The starting design was a nanobody modelled against a bacterial coproporphyrinogen oxidase, an enzyme of heme biosynthesis.

Target sequence: MKPDAHHVKQFLLRLQDDICQTLSAVDGANFVEDSWRREAGGGGRSRVLRNGGIFEQAGVNFSHVHGDAMPASATAHRPELAGRSFEAMGVSLVVHPHNPYIPTSHANVRFFIAEKPGADPVWWFGGGFDLTPYYGFEEDAVHWHRTARDLCQPFGDDVYPRYKKWCDDYFFLKHRNEQRGIGGLFFDDLNTPDFDHCFAFMQAVGNGYTEAYLPIGRTTQSYGLGRAGA

Starting nanobody: EVQLVESGGGLVQAGGSLRLSCAASGSIDFIENVGWYRQAPGKQRVVVASISFVSYTIYSNSVKGRFTISRDNAKNTVYLQMNSLKPEDTAVYYCWLDWAMAIPYWGQGTQVTVSS

The predicted pose of the binder on its target:
Amino acid sequence: MKPDAHHVKQFLLRLQDDICQTLSAVDGANFVEDSWRREAGGGGRSRVLRNGGIFEQAGVNFSHVHGDAMPASATAHRPELAGRSFEAMGVSLVVHPHNPYIPTSHANVRFFIAEKPGADPVWWFGGGFDLTPYYGFEEDAVHWHRTARDLCQPFGDDVYPRYKKWCDDYFFLKHRNEQRGIGGLFFDDLNTPDFDHCFAFMQAVGNGYTEAYLPIGRTTQSYGLGRAGA
Amino acid sequence: EVQLVESGGGLVQAGGSLRLSCAASGSIDFIENVGWYRQAPGKQRVVVASISFVSYTIYSNSVKGRFTISRDNAKNTVYLQMNSLKPEDTAVYYCWLDWAMAIPYWGQGTQVTVSS
């Protein structure tokens, strides 16, 4: 199937809307939107919630950049991209609650495509999500990883173990021998077996974030600050 | 072509302070996530701090409480205030960003040397 950047963009905009609406419904406060444009091509739509009922800060950003040619610095490790036009788009988010017993979470999903006349496009998906508790609770880790496993299952038995391990390895290298959280999913360079499969997976990851995260917040809110086993 | 230009490195005694700056040049007008990595001689490049588009910050445990990252979105510039410097902070410090959330991009690095 031919890559369809327009359909990816429409999904990402809807995903941003859905996540913001869901987070606002739980928190009670609204996001403030700031749209911006990139002079070289593209723009974005940032949404920020500050000092809400549950969330100290939450940000959900959509970005879409494009250009007529890849910068040379961006192609240093991917020479097949040199001279191609490109588009890159994605949703990224961070949620930081007031209550230290509710973990911080991050997520992103993204799509990249580069083209030149007469050649097949070069494209891939990437993304994931992770959970960083200040105080760790076993039930949070179980729910988080069970949700991650379940969303991966339709895509193959090896998908969750692989992307969980990649997430673990990624955070180990990023924090240099320090574990910062309980991991999650991380994937990149995803372009096999075809566009429709890869796009469906990215959608499952993006749509799965609120299912993975929100029960953790609701459980902690029910227990208050005095969670058993903290 | 986009360039990241670091400045502010140098030699400082233990307990001292330095302020690093990273200015993006060229056509990039937004930075979703930016930060600093460092590489000590013979070691892998590791994260020091990052800051998101909503000013949420992440610090490695080794620098938390001593270093402060900030960004000026209007100038496409990120800063790292480094206080209470220790000899183990000696490294080349690299500015980075995730260009279009898909491609990491690095500056040339600036040397920080902390003498005992």

Residues are numbered sequentially along each chain, without an antibody scheme. The nanobody lay across a face built mainly of strands. Its CDR1 reached target Trp36, Arg38 and Ser92, its CDR2 covered the patch from Val48 to His106, and its largely nonpolar CDR3 rested against Pro71, Phe86 and Phe112. All structures and effects described here came from comparing computer predictions, not from measurement.

## Variant 1: W99F

W99F shrank a CDR3 ring that had rested on target Pro71 and Phe86. Predicted affinity was about the same as that of the starting design, which remained the baseline. The pose shifted: Phe99 met target Arg38 and Val65, while binder Ile103 and Tyr105 took up Phe86 and Pro71, perhaps compensating.

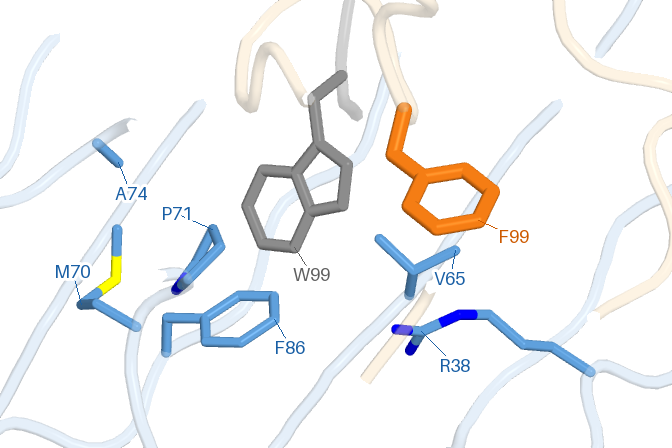
W99F near target Arg38, Val65, Pro71 and Phe86, with the old side chain gray, the new one orange and target residues blue. Only one of the repeated predictions is pictured each time, with dashes for its possible hydrogen bonds; only those that persist from model to model count as bonds in the text.

## Variant 2: I28T

I28T replaced a CDR1 isoleucine that had no consistent contact with the target. With this replacement, binding was predicted to go down. No reliable pose emerged, and the contacts offered no explanation.

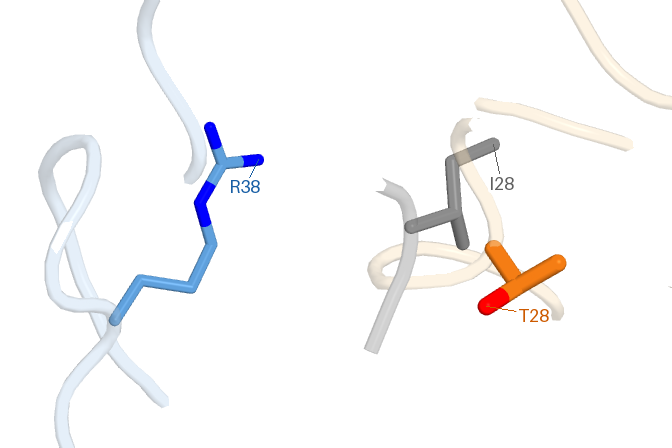
I28T beside target Arg38.

## Variant 3: F53Q+V54Y+Y56W+A100K

In CDR2, Phe53 had lain against target Gly59 and Asn61, Val54 against Val48, and Tyr56 against Val94, His96, Thr104 and His106. In CDR3, Ala100 had grazed target Val65 and Ala88. The computed verdict on the four replacements was worse binding, without a dependable pose. Extra bulk and polarity may have disrupted the packing, although no single replacement could be blamed.

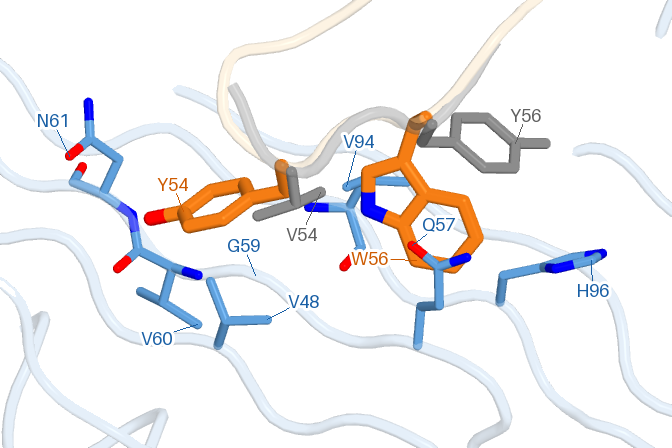
Y56W and V54Y laid onto the earlier pose, near target Val48, Val94 and His96.

## Variant 4: F30G

F30G removed a CDR1 ring that had contacted target Trp36, Arg38 and Val65. Predicted affinity increased, and this variant became the baseline. The nanobody shifted, with the Gly30 backbone hydrogen-bonding to target Asn61, binder Trp99 reaching Trp36, and binder Phe53 reaching Val48. Binder Glu32 lost its hydrogen bond to target Ser92. Despite its contacts, the ring had probably obstructed a better seating, which small, flexible glycine allowed.

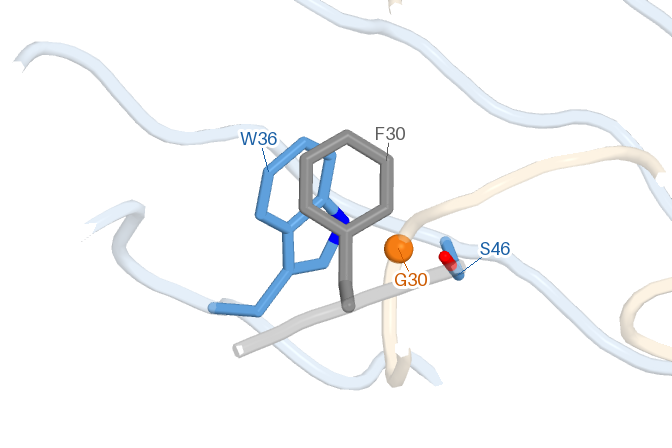
F30G, with the old binder laid onto the new pose, near target Trp36 and Ser46.

## Variant 5: I58G+I103F

Binder Ile58 had only brushed target His106, His175 and Arg180, while Ile103 sat against Pro71, Phe86 and Ala88. With I58G+I103F applied, binding was expected to fall. Gly58 made no lasting contact. Phe103 spread to target Met70, Ala74 and Phe112, but binder Ala100 lost Ala88 and Met89. The ring may have displaced its own loop, or glycine may have loosened CDR2.

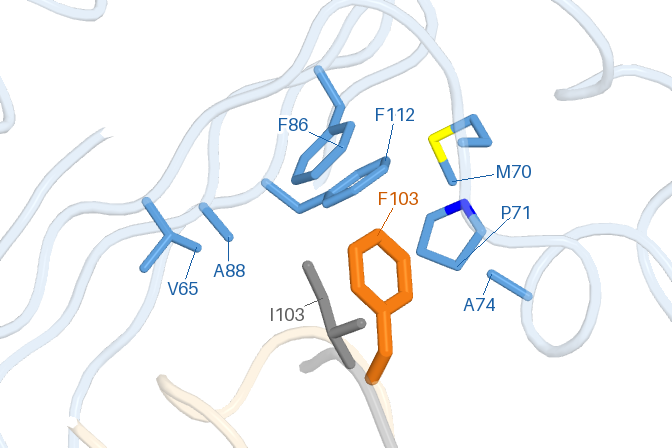
I103F among target Met70, Pro71, Ala74, Phe86 and Phe112.

## Variant 6: G30W+Y56S+I58Q+P104Y

The backbones of binder Gly30 and Pro104 had hydrogen-bonded to target Asn61 and Ser73, respectively. Tyr56 covered the target patch around His96, and Ile58 lay at its margin. The predicted verdict was much worse binding, and the model could not place the nanobody with confidence. Restoring bulk at position 30 and removing the ring at 56 were both plausible causes.

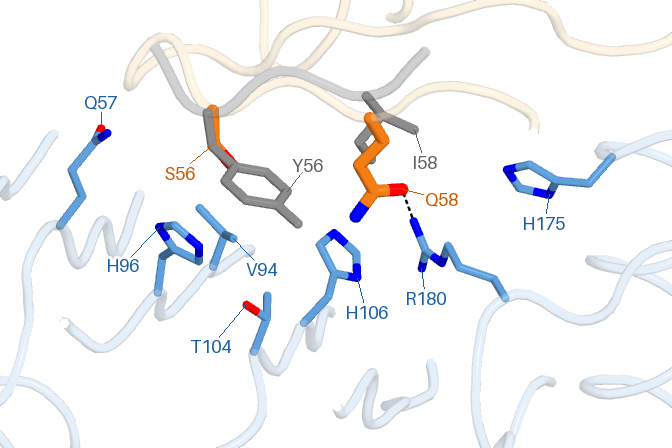
Y56S and I58Q near target Val94, His96, His106 and His175.

## Variant 7: D29W+F53Y+I58V+I103L

Binder Asp29 had sat near the like charge of target Asp34, and Phe53 across Ser46, Val48 and Gly59 to Asn61. Ile58 was peripheral, and Ile103 contacted target Pro71, Phe86 and Ala88. Predicted affinity dropped sharply against the baseline, leaving no trustworthy pose. Any relief of charge repulsion was apparently outweighed, perhaps by tryptophan's bulk or a hydroxyl crowded against the strands.

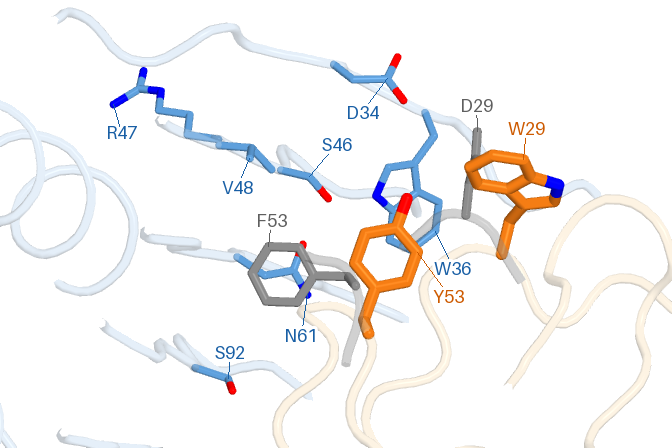
F53Y and D29W near target Asp34, Trp36, Ser46 and Val48.

## Variant 8: D29M+Y56M+I103V+Y105R

This variant again altered binder Asp29, near target Asp34, and Tyr56, on the His96 patch. It also replaced Ile103 and Tyr105, both in contact with target Pro71. Binding was predicted to go down steeply, and no convincing pose remained. Giving up two aromatic rings and shortening a nonpolar side chain may have cost too much packing.

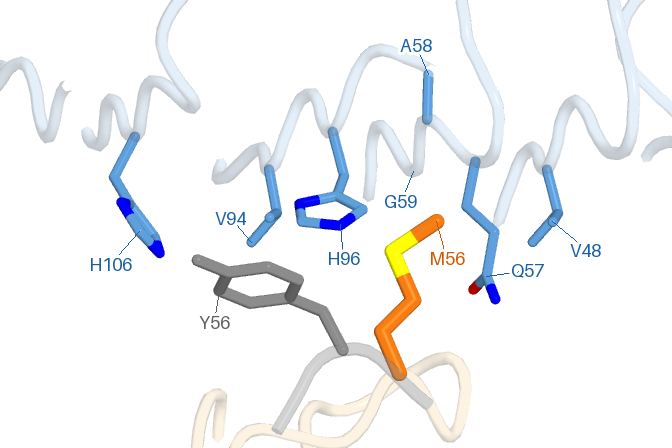
Y56M near target Val94, His96 and His106.

## Variant 9: V54I+A100V

Binder Val54 had touched target Val48 and hydrogen-bonded through its backbone to Arg50, while Ala100 lay on Ala88 and Met89. The computed verdict was improved binding, and both replacements entered the baseline. Ile54 extended to target Gln57, Ala58, Gly59 and Val94, and Val100 added Val65. Modest nonpolar growth probably filled spare room at one or both sites.

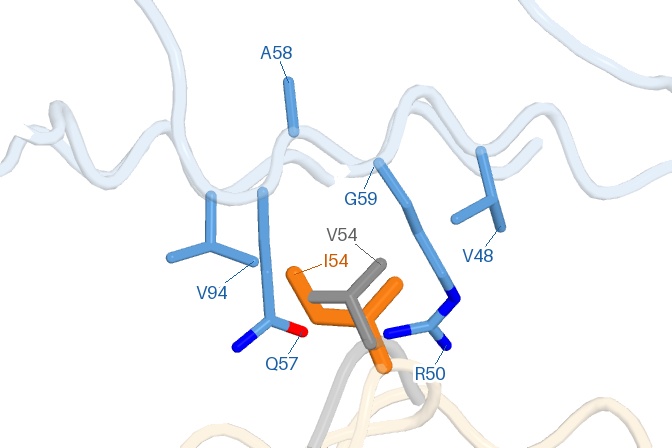
V54I among target Val48, Gln57, Ala58, Gly59 and Val94.

## Variant 10: G30P+E32D

Binder Gly30 had bonded through its backbone to target Asn61, while Glu32 hydrogen-bonded to Asn61 and Ser63 and leaned on Ser92. Predicted affinity decreased greatly after G30P+E32D, with no reliable pose. Proline restricts the backbone and lacks an amide hydrogen, while aspartate has less reach than glutamate, so either could have upset this polar network.

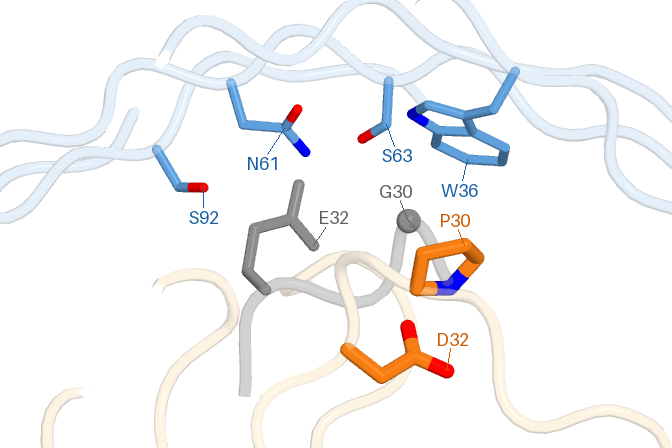
E32D and G30P near target Trp36, Asn61, Ser63 and Ser92.

## Variant 11: E32D+I103L

Here the shortening of binder Glu32, bonded to target Asn61 and Ser63, was paired with reshaping Ile103, which lay on Pro71, Phe86 and Ala88. Binding was expected to go up, and the pair was carried forward. Asp32 hydrogen-bonded to target Asn61 and Ser92, and Leu103 kept Pro71 and Phe86. The shorter acid may have fitted its partners better. Both replacements had appeared in weaker variants, which now pointed to their companions there, notably Pro30.

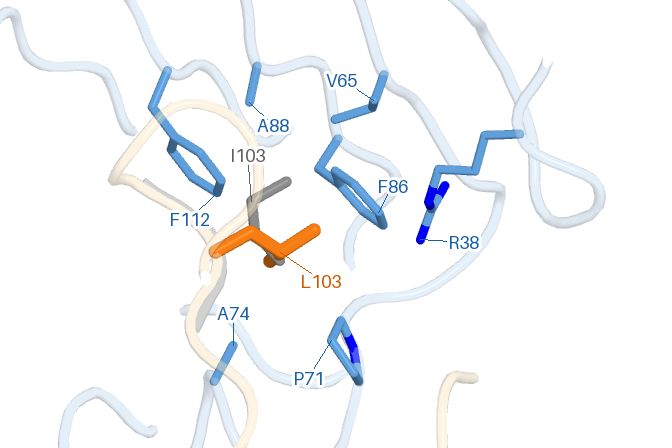
I103L among target Pro71, Phe86, Ala88 and Phe112.

## Variant 12: G30T+D32Q+I54H+P104H

Binder Gly30 and Asp32 had both bonded to target Asn61, with Asp32 also holding Ser92. Ile54 filled the space between target Val48 and Val94, and Pro104 skimmed Ser73. The predicted verdict was far poorer binding, without a credible pose. As with every variant that gave up Gly30, crowding in CDR1 was a possible cause, though the other replacements could have contributed.

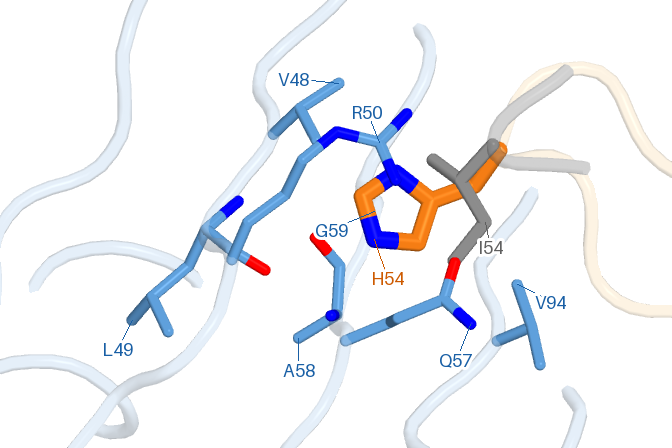
I54H laid onto the earlier pose, near target Val48, Gly59 and Val94.

## Variant 13: I54V+S55D+A102D+P104E

This variant returned binder Ile54, between target Val48 and Val94, to valine and introduced three acids. Their predecessors had made only glancing contacts: Ser55 with target Gln57, Ala102 with Ala88, Arg110 and Phe112, and Pro104 with Ser73. Predicted affinity increased, making this the baseline.

Asp55 formed a salt bridge with target Arg50. Asp102 formed another with Arg110 and hydrogen-bonded to Trp124, despite the like charge of nearby Asp188. Glu104 stayed marginal, and Val54 retained Val48 and its backbone bond to Arg50. Pairing with the arginines probably drove the gain, although no replacement was tested alone.

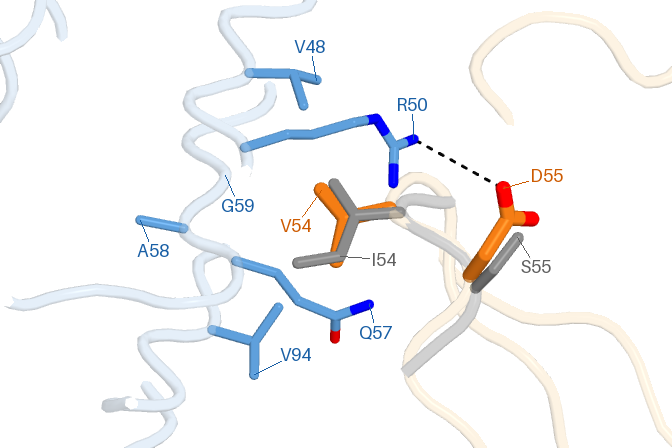
I54V and S55D near target Val48, Arg50 and Gln57.

## Variant 14: S52D+I58K

Binder Ser52 had lightly touched target Val94, and Ile58 had skirted His106, His175 and Arg180. With S52D+I58K applied, binding was predicted to stay about flat, and the baseline stood. Asp52 hydrogen-bonded to target His96 and Lys58 to His106, but binder Phe53 traded Ser46 and Val48 for Ser92 and Val94, and Tyr56 lost Val94. The new bonds may merely have offset disturbed packing and the cost of shedding water.

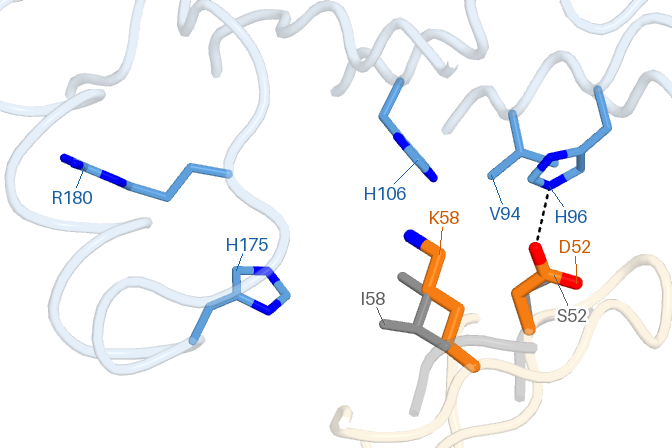
I58K and S52D near target Val94, His96 and His106.

## What the predictions favored

The best design was variant 13, predicted to bind far better than the start, with a confidently modelled interface. It carried F30G+E32D+S55D+A100V+A102D+L-branched packing at position 103 (I103L), together with P104E.

Final nanobody: EVQLVESGGGLVQAGGSLRLSCAASGSIDGIDNVGWYRQAPGKQRVVVASISFVDYTIYSNSVKGRFTISRDNAKNTVYLQMNSLKPEDTAVYYCWLDWVMDLEYWGQGTQVTVSS

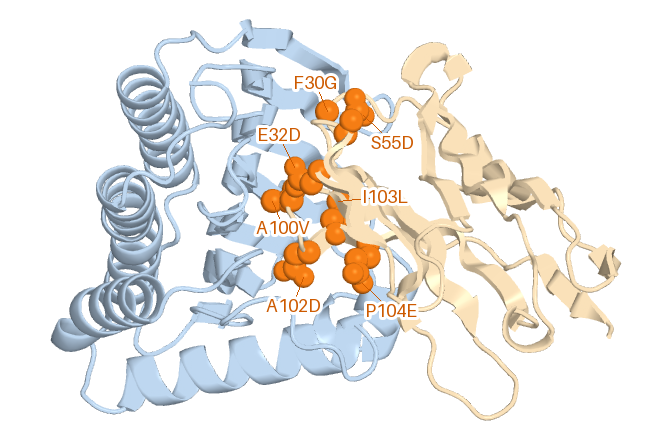
The final complex, with the target pale blue, the binder pale orange and side chains differing from the start as orange spheres.

The predictions favored a nonpolar core supported by well-placed acids. In CDR1, that meant glycine at position 30, the only gain traced to one replacement, and aspartate at 32 facing target Asn61 and Ser92. CDR2 did best with Phe53 and Tyr56 on the strands and valine or isoleucine at 54 against target Val48. CDR3 was served by an aromatic ring at 99, valine at 100 against target Met89, and leucine at 103 against Pro71, Phe86 and Phe112. Aspartates at 55 and 102 complemented target Arg50 and Arg110.

The predictions disfavored bulk or rigidity at binder position 30 and threonine at 28. Replacing the CDR2 aromatics or putting a ring at 54 or 103 also accompanied weaker predicted binding, although only in combined variants. Added contacts brought no predicted benefit where existing packing was lost in exchange.